# A nanobody against a bS18 acetyltransferase, substitution by substitution

The surface this nanobody covers is a largely hydrophobic helix face and the strands beside it. It belongs to the [ribosomal protein bS18]-alanine N-acetyltransferase of Oscillospiraceae.

Target: MNKKITVIPMERRHIKEVAQLEALCFSKPWSEQGLLSELVNGTAHFFVAQNEGETIGYIGMHIVCDEAYIANLAVHPGHRKKGVGRTLLHMAQGFALGMGAKFLSLEVRQSNQPAISLYRSEGFKTAGRRKGFYTQPKEDALILTLLFD

Starting nanobody: EVQLVESGGGLVQPGGSLRLSCAASGVTAEIIMMGWFRQAPGKGREFVATHFELGPLSRTNYADSVKGRFTISRDNAGNSVYLQMNSLRAEDTAVYYCLFFLYDPSDDSRFSFYWGQGTQVTVSS

A model of the two together, with the target as the first chain:
Amino acid sequence: MNKKITVIPMERRHIKEVAQLEALCFSKPWSEQGLLSELVNGTAHFFVAQNEGETIGYIGMHIVCDEAYIANLAVHPGHRKKGVGRTLLHMAQGFALGMGAKFLSLEVRQSNQPAISLYRSEGFKTAGRRKGFYTQPKEDALILTLLFD
Amino acid sequence: EVQLVESGGGLVQPGGSLRLSCAASGVTAEIIMMGWFRQAPGKGREFVATHFELGPLSRTNYADSVKGRFTISRDNAGNSVYLQMNSLRAEDTAVYYCLFFLYDPSDDSRFSFYWGQGTQVTVSS
């Protein structure tokens, strides 16, 4: 089932692997420069999941005052359905709660049922919709929010 | 099974001090974060102080309302967390809960939250 998954803060040494994950997972992946920019952003908190030294997923979030927002969550296609996404999401929840956030919120493609199912199974609820939020292809986003207590 | 027990609450006059303790038992996993939250009557649970340890990440955070008055600490064995509360005020009156955030790489558990049962702090003249 789950092999030993290590979750650690993302560092410069992870950027190439994370960019590769982005290219595997998304039609409009974040660049290495974009990811590097996030590492120096004072509100950004990024974590990688590793198995035997290989980066198999990552999660990034921003925390501003008492609000937390997931920027992205990606799991290597070869490691899906093995709890990596849930593990990363739990790390984000714990970190946001421990930083004093009152909620954790995100946008997700309306068509992305696997991700929506994961978030809802973790207690996220629909808080809204953003029309035309995504491109390539154009698509609405659902806003899903987890209230802490 | 992980269990957290808070102690050290009580009745104290404004300006006084209390030290809360939280002892964990049954911990077999890595402790990533320890912290204190509080809940006043009729209010939601409020962040007070936390300390993270995850690889190179070592970070202590305080709510603005307690900065300079409260100090979080842990024992050397790492299974107890403390909250030193100085210069107490009426608005500090609440039930105080400790929180542990654990990581267990076993198949059944990854990251888990554990809350204590709470200890009452009352600041009253």
């Amino acid at each position: 089932m789950n092999k030993k998954i290590t979750v650690i803060p993302m560092e410069r040494r992870h950027i190439k692997e994370v960019a590769q994950l982005e290219a595997l997972c998304f039609s409009k992946p974040w660049s290495e420069q974009g990811l590097l920019s996030e590492l120096v952003n004072g509100t950004a908190h990024f974590f990688v999941a590793q198995n035997e030294g290989e980066t198999i997923g990552y999660i990034g979030m921003h925390i501003v005052c008492d609000e937390a927002y997931i920027a992205n969550l990606a799991v290597h296609p070869g490691h899906r359905k093995k709890g990596v996404g849930r593990t990363l999401l739990h790390m984000a929840q714990g970190f946001a709660l421990g930083m004093g956030a009152k909620f954790l919120s995100l946008e997700v493609r309306q068509s992305n049922q696997p991700a929506i199912s994961l978030y809802r199974s973790e207690g996220f609820k629909t808080a809204g919709r953003r029309k035309g939020f995504y491109t390539q292809p154009k698509e609405d986003a659902l806003i899903l929010t987890l209230l802490f207590d | 099974e992980v269990q957290l027990v808070e102690s050290g609450g009580g009745l104290v006059q404004p300006g006084g001090s209390l030290r809360l303790s939280c002892a964990a038992s049954g911990v077999t996993a890595e402790i990533i974060m320890m912290g204190w939250f509080r809940q006043a009557p009729g209010k939601g649970r409020e962040f007070v102080a936390t300390h993270f340890e995850l690889g190179p990440l070592s970070r202590t955070n305080y709510a603005d309302s307690v900065k300079g008055r409260f100090t979080i600490s842990r024992d050397n064995a790492g299974n107890s967390v403390y909250l030193q509360m100085n210069s107490l005020r009426a608005e500090d009156t609440a039930v105080y809960y400790c929180l542990f955030f654990l990581y267990d790489p076993s198949d059944d558990s990854r990251f888990s939250f554990y809350w204590g049962q709470g200890t009452q702090v009352t600041v009253s003249s």

No experiment stands behind these structures or binding outcomes; all are computed predictions. Numbering runs sequentially along each chain, without an antibody scheme. Substitutions are always in the binder, and each round modifies the working design, the best so far.

## Round 1: p.Phe52Met + p.Arg59Lys

In CDR2, Phe52 rests on target Phe95 and Gly98, and Arg59 on target Met99. We'd expect this variant to bind on par with the working design, which stays.

Met52 keeps the Phe95 contact, Lys59 keeps Met99, and binder Met33 takes over Gly98. Similar chemistry probably preserves the packing.

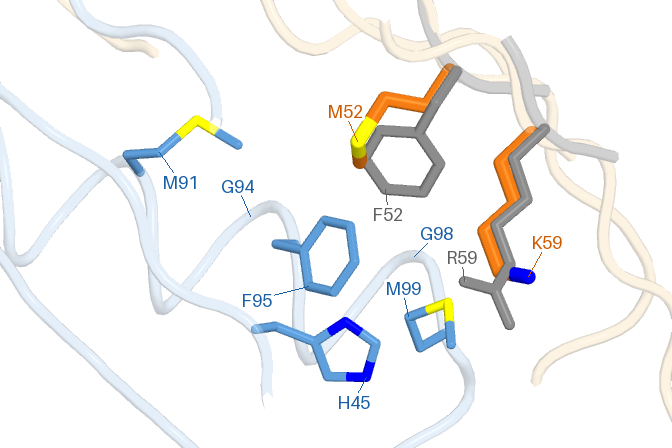
p.Phe52Met + p.Arg59Lys near Phe95, Gly98 and Met99, with old side chains gray, new ones orange and target residues blue. Only one of the repeated predictions is pictured each time, with dashes for its possible hydrogen bonds; the text counts only contacts that most of the models share.

## Round 2: p.Phe101Ile + p.Phe113Trp

In CDR3, Phe101 covers target Met91 and Gly94, while Phe113 covers Gly94 and Leu97. Predicted affinity declines, so the pair is dropped.

Trp113 adds target Gln93 and binder Pro105 meets target Lys4, but Ile101 loses Met91. Isoleucine may be too short to replace the ring.

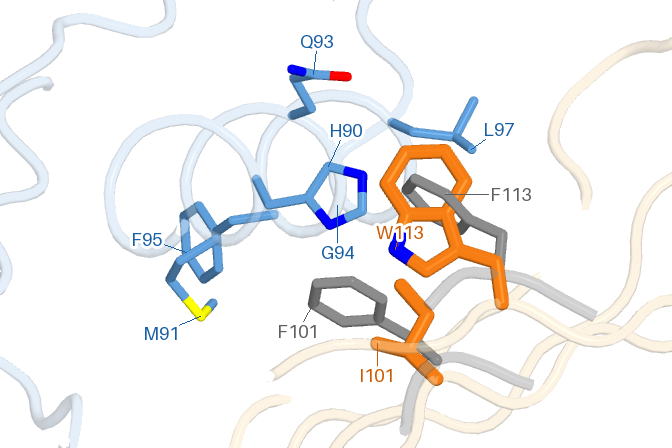
p.Phe101Ile + p.Phe113Trp beside target Met91, Gln93, Gly94 and Leu97.

## Round 3: p.Asp107Asn + p.Asp108Asn + p.Ser109Gly

None of these CDR3 residues has a steady target contact. The change seems to help predicted binding, and becomes the working design.

Both asparagines hydrogen-bond to target Asn2. Asn108 also pairs backbones with target Lys3, and the backbones of Asn108 and Gly109 bond to target Thr87, which binder Arg110 releases. Binder Pro105 pairs backbones with target Ile5. A less charged, more flexible loop may settle more easily here.

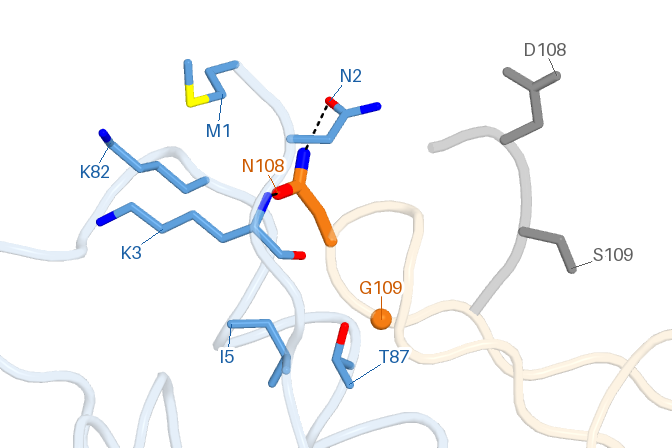
p.Asp108Asn + p.Ser109Gly near target Asn2, Lys3 and Thr87, with the old binder overlaid on the new pose.

## Round 4: p.Pro105Thr + p.Asn107Gln

Pro105 holds the backbone of target Ile5, and Asn107 bonds to target Asn2. The variant is predicted to underperform the working design and is set aside.

Thr105 has no steady contact, Gln107 only grazes target Lys3, and binder Asn108 loses several hydrogen bonds. Proline's rigidity or asparagine's shorter reach may have been keeping the loop aligned.

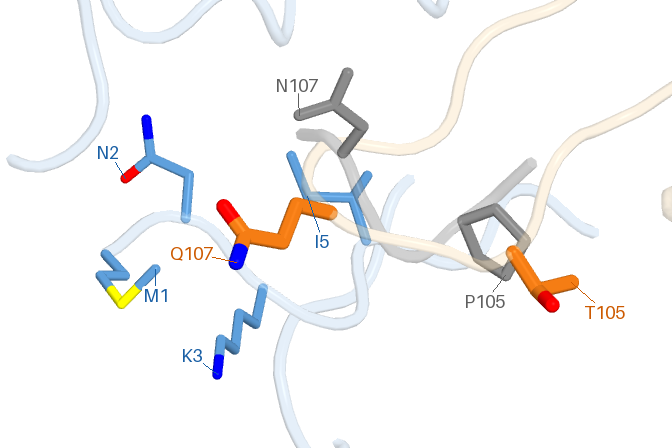
p.Pro105Thr + p.Asn107Gln beside target Asn2, Lys3 and Ile5.

## Round 5: p.Thr50Ile + p.Gly109Asp

Thr50 in CDR2 hydrogen-bonds to the backbone of target Gly98, and Gly109's backbone bonds to target Thr87. We'd expect far weaker binding, and neither substitution is kept.

No reliable pose emerges. Isoleucine lacks threonine's hydroxyl, and aspartate puts charge close to the helix; either could be responsible.

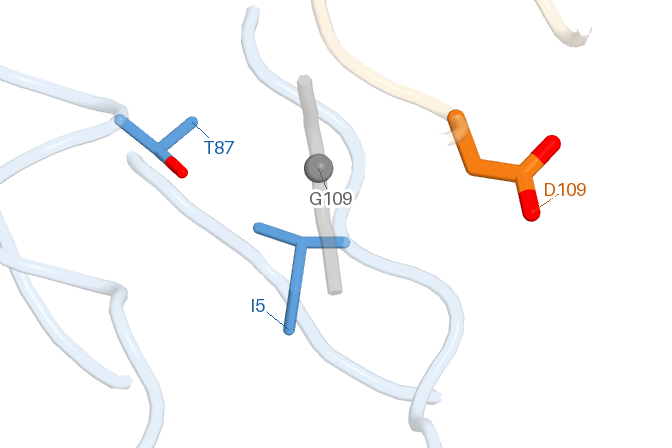
p.Gly109Asp near target Ile5 and Thr87, with the variant overlaid on the earlier pose.

## Round 6: p.Ser106Asp + p.Arg110Lys

Ser106 brushes target Asn2, Lys3 and Lys4, while Arg110 has no steady partner. Predicted affinity improves, and both substitutions carry forward.

Asp106 forms a salt bridge with target Lys4, and Lys110 stays unengaged. The charge pair plausibly outweighs a lost hydrogen bond between binder Asn108 and target Asn2.

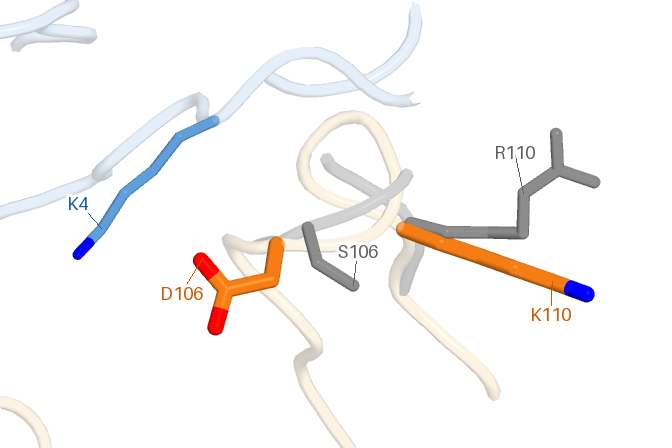
p.Ser106Asp + p.Arg110Lys near target Lys4.

## Round 7: p.Phe52Asn + p.Tyr103Phe

Phe52 now covers target Gly94, Phe95 and Gly98. Tyr103 lies against target Thr6 and Val7 and hydrogen-bonds to the backbones of Ile5 and Val7. The change seems to hurt predicted binding badly and is discarded.

The nanobody adopts another pose, with Asn52 at target Glu67 and Phe103 at target Phe133 and Tyr134. Losing both a hydrophobic ring and a hydroxyl probably undermines the original site.

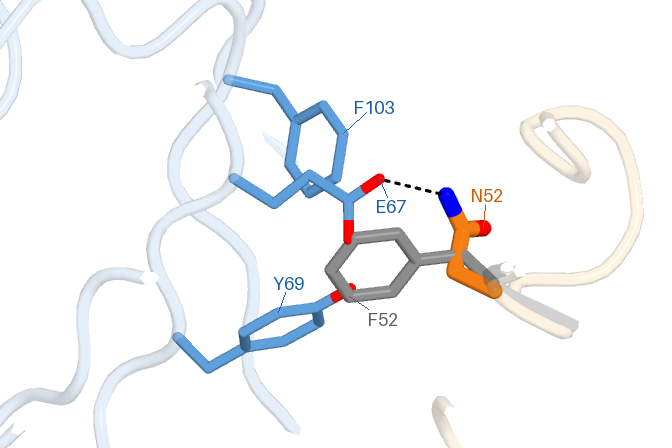
p.Phe52Asn near target Glu67 and Tyr69, with the old binder overlaid on the new pose.

## Round 8: p.Glu30Arg + p.Pro56Ser

Glu30 in CDR1 has no steady contact, and Pro56 in CDR2 leans on target Pro9. This binder is predicted to outperform the working design and replaces it.

Ser56 hydrogen-bonds to target Glu11, while binder Asn107 releases target Asn2. The new hydroxyl may suit this acidic edge, though an indirect effect from the unengaged Arg30 is possible.

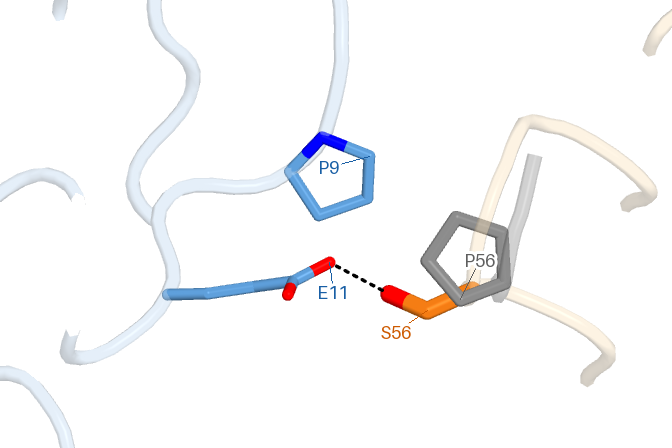
p.Pro56Ser beside target Pro9 and Glu11.

## Round 9: p.Leu54Glu + p.Phe113Trp

Leu54 touches target Met91, and Phe113 still covers target Gly94 and Leu97. We'd expect weaker binding, so the working design stands.

Glu54 finds no steady partner, and Trp113 shifts to target His90 and Gln93. A carboxylate likely suits this hydrophobic patch poorly. Tryptophan has now appeared in two setbacks, though never alone.

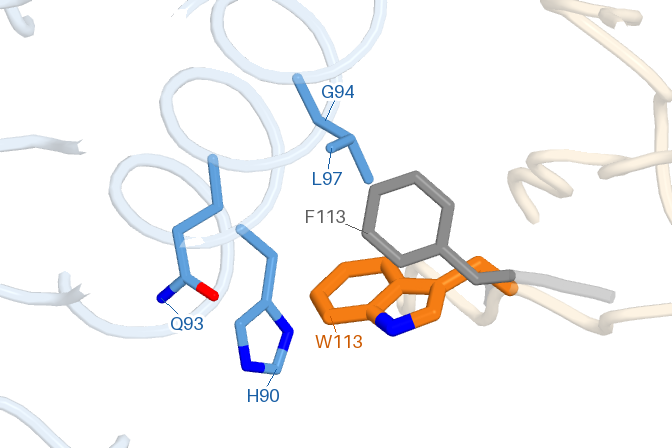
p.Phe113Trp among target His90, Gln93, Gly94 and Leu97.

## Round 10: p.Leu54Ile + p.Phe101Arg

Leu54 and Phe101 both touch target Met91, and Phe101 also covers Gly94. Predicted affinity falls steeply, and the pair is rejected.

In a different pose, Ile54 skims target Tyr69 and Arg101 holds nothing steadily. Charge against the hydrophobic helix face is the likelier cause.

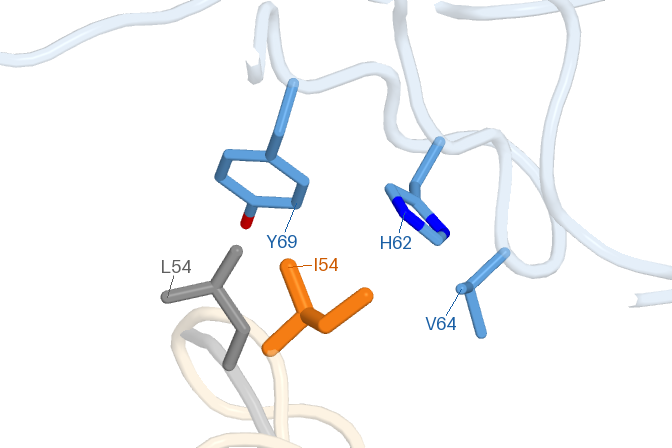
p.Leu54Ile near target His62, Val64 and Tyr69, with the old binder overlaid on the new pose.

## Round 11: p.Asn108Arg + p.Phe111Met

Asn108's backbone bonds to target Lys3 and Thr87. Phe111 nestles among target Val7, Thr87, His90 and Met91. The change seems very damaging to predicted binding and is dropped.

Arg108 loses Lys3, Met111 loses Thr87, and packing around CDR2 shifts. Methionine may fill the ring's space poorly, but these modest losses don't fully explain so large a drop.

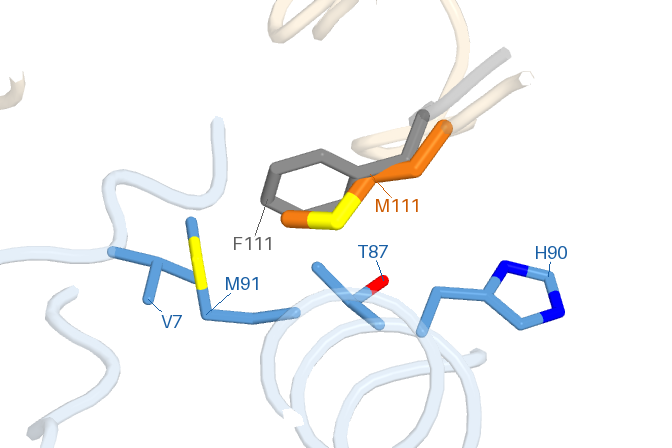
p.Phe111Met among target Val7, Thr87, His90 and Met91.

## Round 12: p.Ile32Val + p.Ser112Glu + p.Phe113Leu

Ile32 in CDR1 touches target Met91, Ser112 has no steady contact, and Phe113 covers target Gly94 and Leu97. This binder is predicted to beat the working design and takes its place.

Val32 and Glu112 lack steady contacts, and Leu113 only grazes Leu97. Binder Leu54 moves from Met91 to target Val7 and Phe47, and binder Met33 replaces Phe52 on target Gly98. Smaller side chains may permit repacking, but the contacts don't clearly explain the gain.

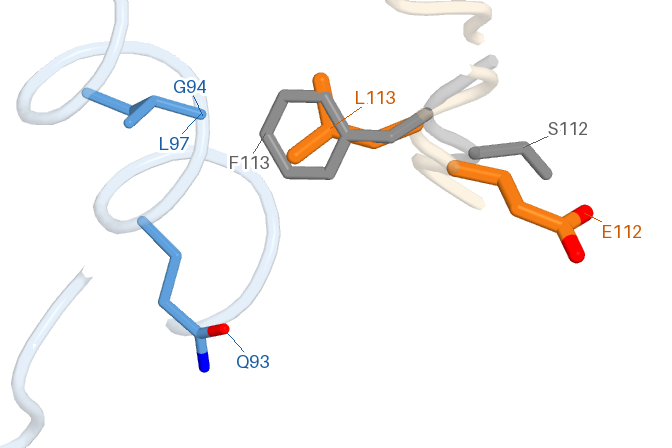
p.Ser112Glu + p.Phe113Leu near target Gln93, Gly94 and Leu97.

## Round 13: p.Phe52Tyr + p.Gly55Ile

Phe52 rests on target Phe95, while Gly55 brushes target Ile8 and Pro9. We'd expect weaker binding here, and the working design stays.

Tyr52 hydrogen-bonds to the target backbone at Gly94, Phe95 and Gly98, and Ile55 meets target Ile8. However, binder Leu54 loses target Val7 and Ser56 loses target Glu11. The added bulk may displace CDR2, costing more than the new contacts provide.

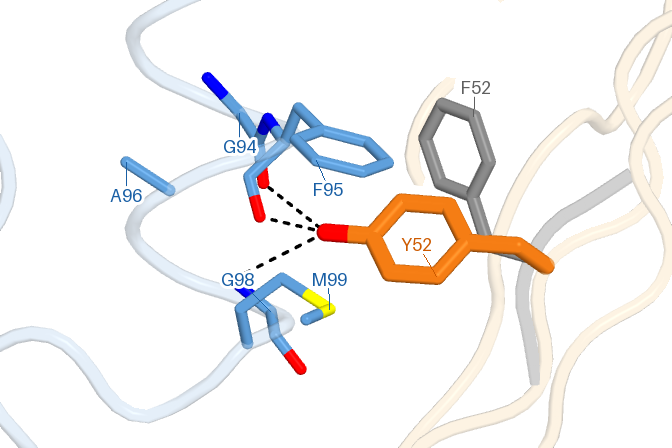
p.Phe52Tyr beside target Gly94, Phe95, Gly98 and Met99.

## Round 14: p.Leu57Ile + p.Gly109Ser + p.Phe111Lys

Leu57 lies against target Phe47 and Phe95, and Gly109 bonds to target Thr87. Phe111 sits among target Val7, Thr87, His90 and Met91. Predicted affinity drops sharply, so none is kept.

The complex cannot be placed with confidence. The starting design tolerates Ser109, so suspicion falls mainly on burying lysine's charge in place of a ring.

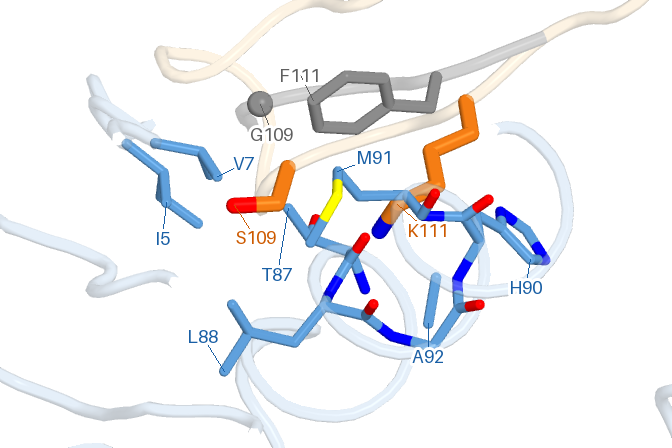
p.Gly109Ser + p.Phe111Lys near target Val7, Thr87, His90 and Met91, with the variant overlaid on the earlier pose.

## Round 15: p.Tyr103Lys + p.Leu113Phe

Tyr103 hydrogen-bonds to the backbones of target Ile5 and Val7, while Leu113 skims target Leu97. The change seems to hurt predicted binding severely and is discarded.

Again there is no trustworthy pose. Earlier working designs accommodate Phe113, which points toward the loss of tyrosine.

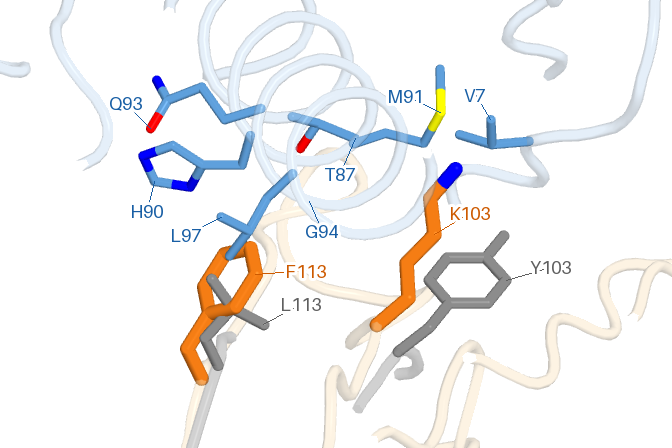
p.Tyr103Lys + p.Leu113Phe near target Val7, Met91 and Leu97, with the variant overlaid on the earlier pose.

## What this target wants

The best design comes from round 12 and also carries the substitutions of rounds 3, 6 and 8. Its modelled interface is confident, and its predicted binding is far better than the starting nanobody's.

Final nanobody: EVQLVESGGGLVQPGGSLRLSCAASGVTARIVMMGWFRQAPGKGREFVATHFELGSLSRTNYADSVKGRFTISRDNAGNSVYLQMNSLRAEDTAVYYCLFFLYDPDNNGKFELYWGQGTQVTVSS

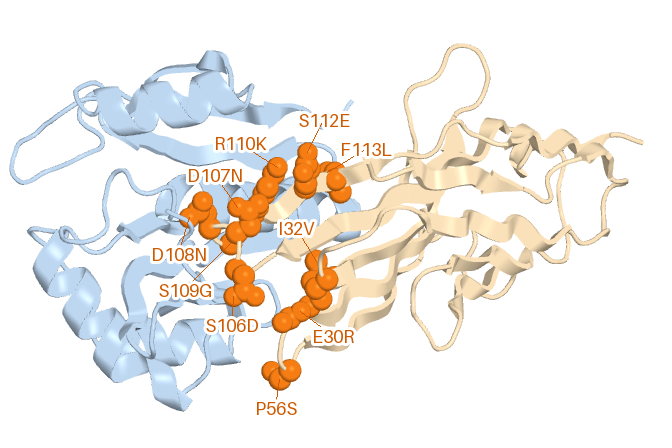
The final complex, with the target pale blue, the binder pale orange and substituted side chains as orange spheres.

The predictions favor hydrophobic cover for the target helix: binder Phe101 on Met91 and Gly94, Phe111 between the helix and Val7, and Phe52 and Leu57 on Phe95. Methionine appears tolerable at 52, and leucine suffices at 113. Framework Phe37 and Trp115 cover target Leu97.

Around that core, they favor well-placed polar groups. Binder Thr50 and Tyr103 offer hydroxyls to the target backbone, Ser56 meets target Glu11, and Asp106 pairs with target Lys4. Binder Pro105, Asn108 and Gly109 hold CDR3 through backbone hydrogen bonds.

The predictions disfavor charge at binder positions 54, 101, 103 and 111, tryptophan at 113, and added bulk around 52 and 55. Because every round combines substitutions, these single-position preferences remain inferences.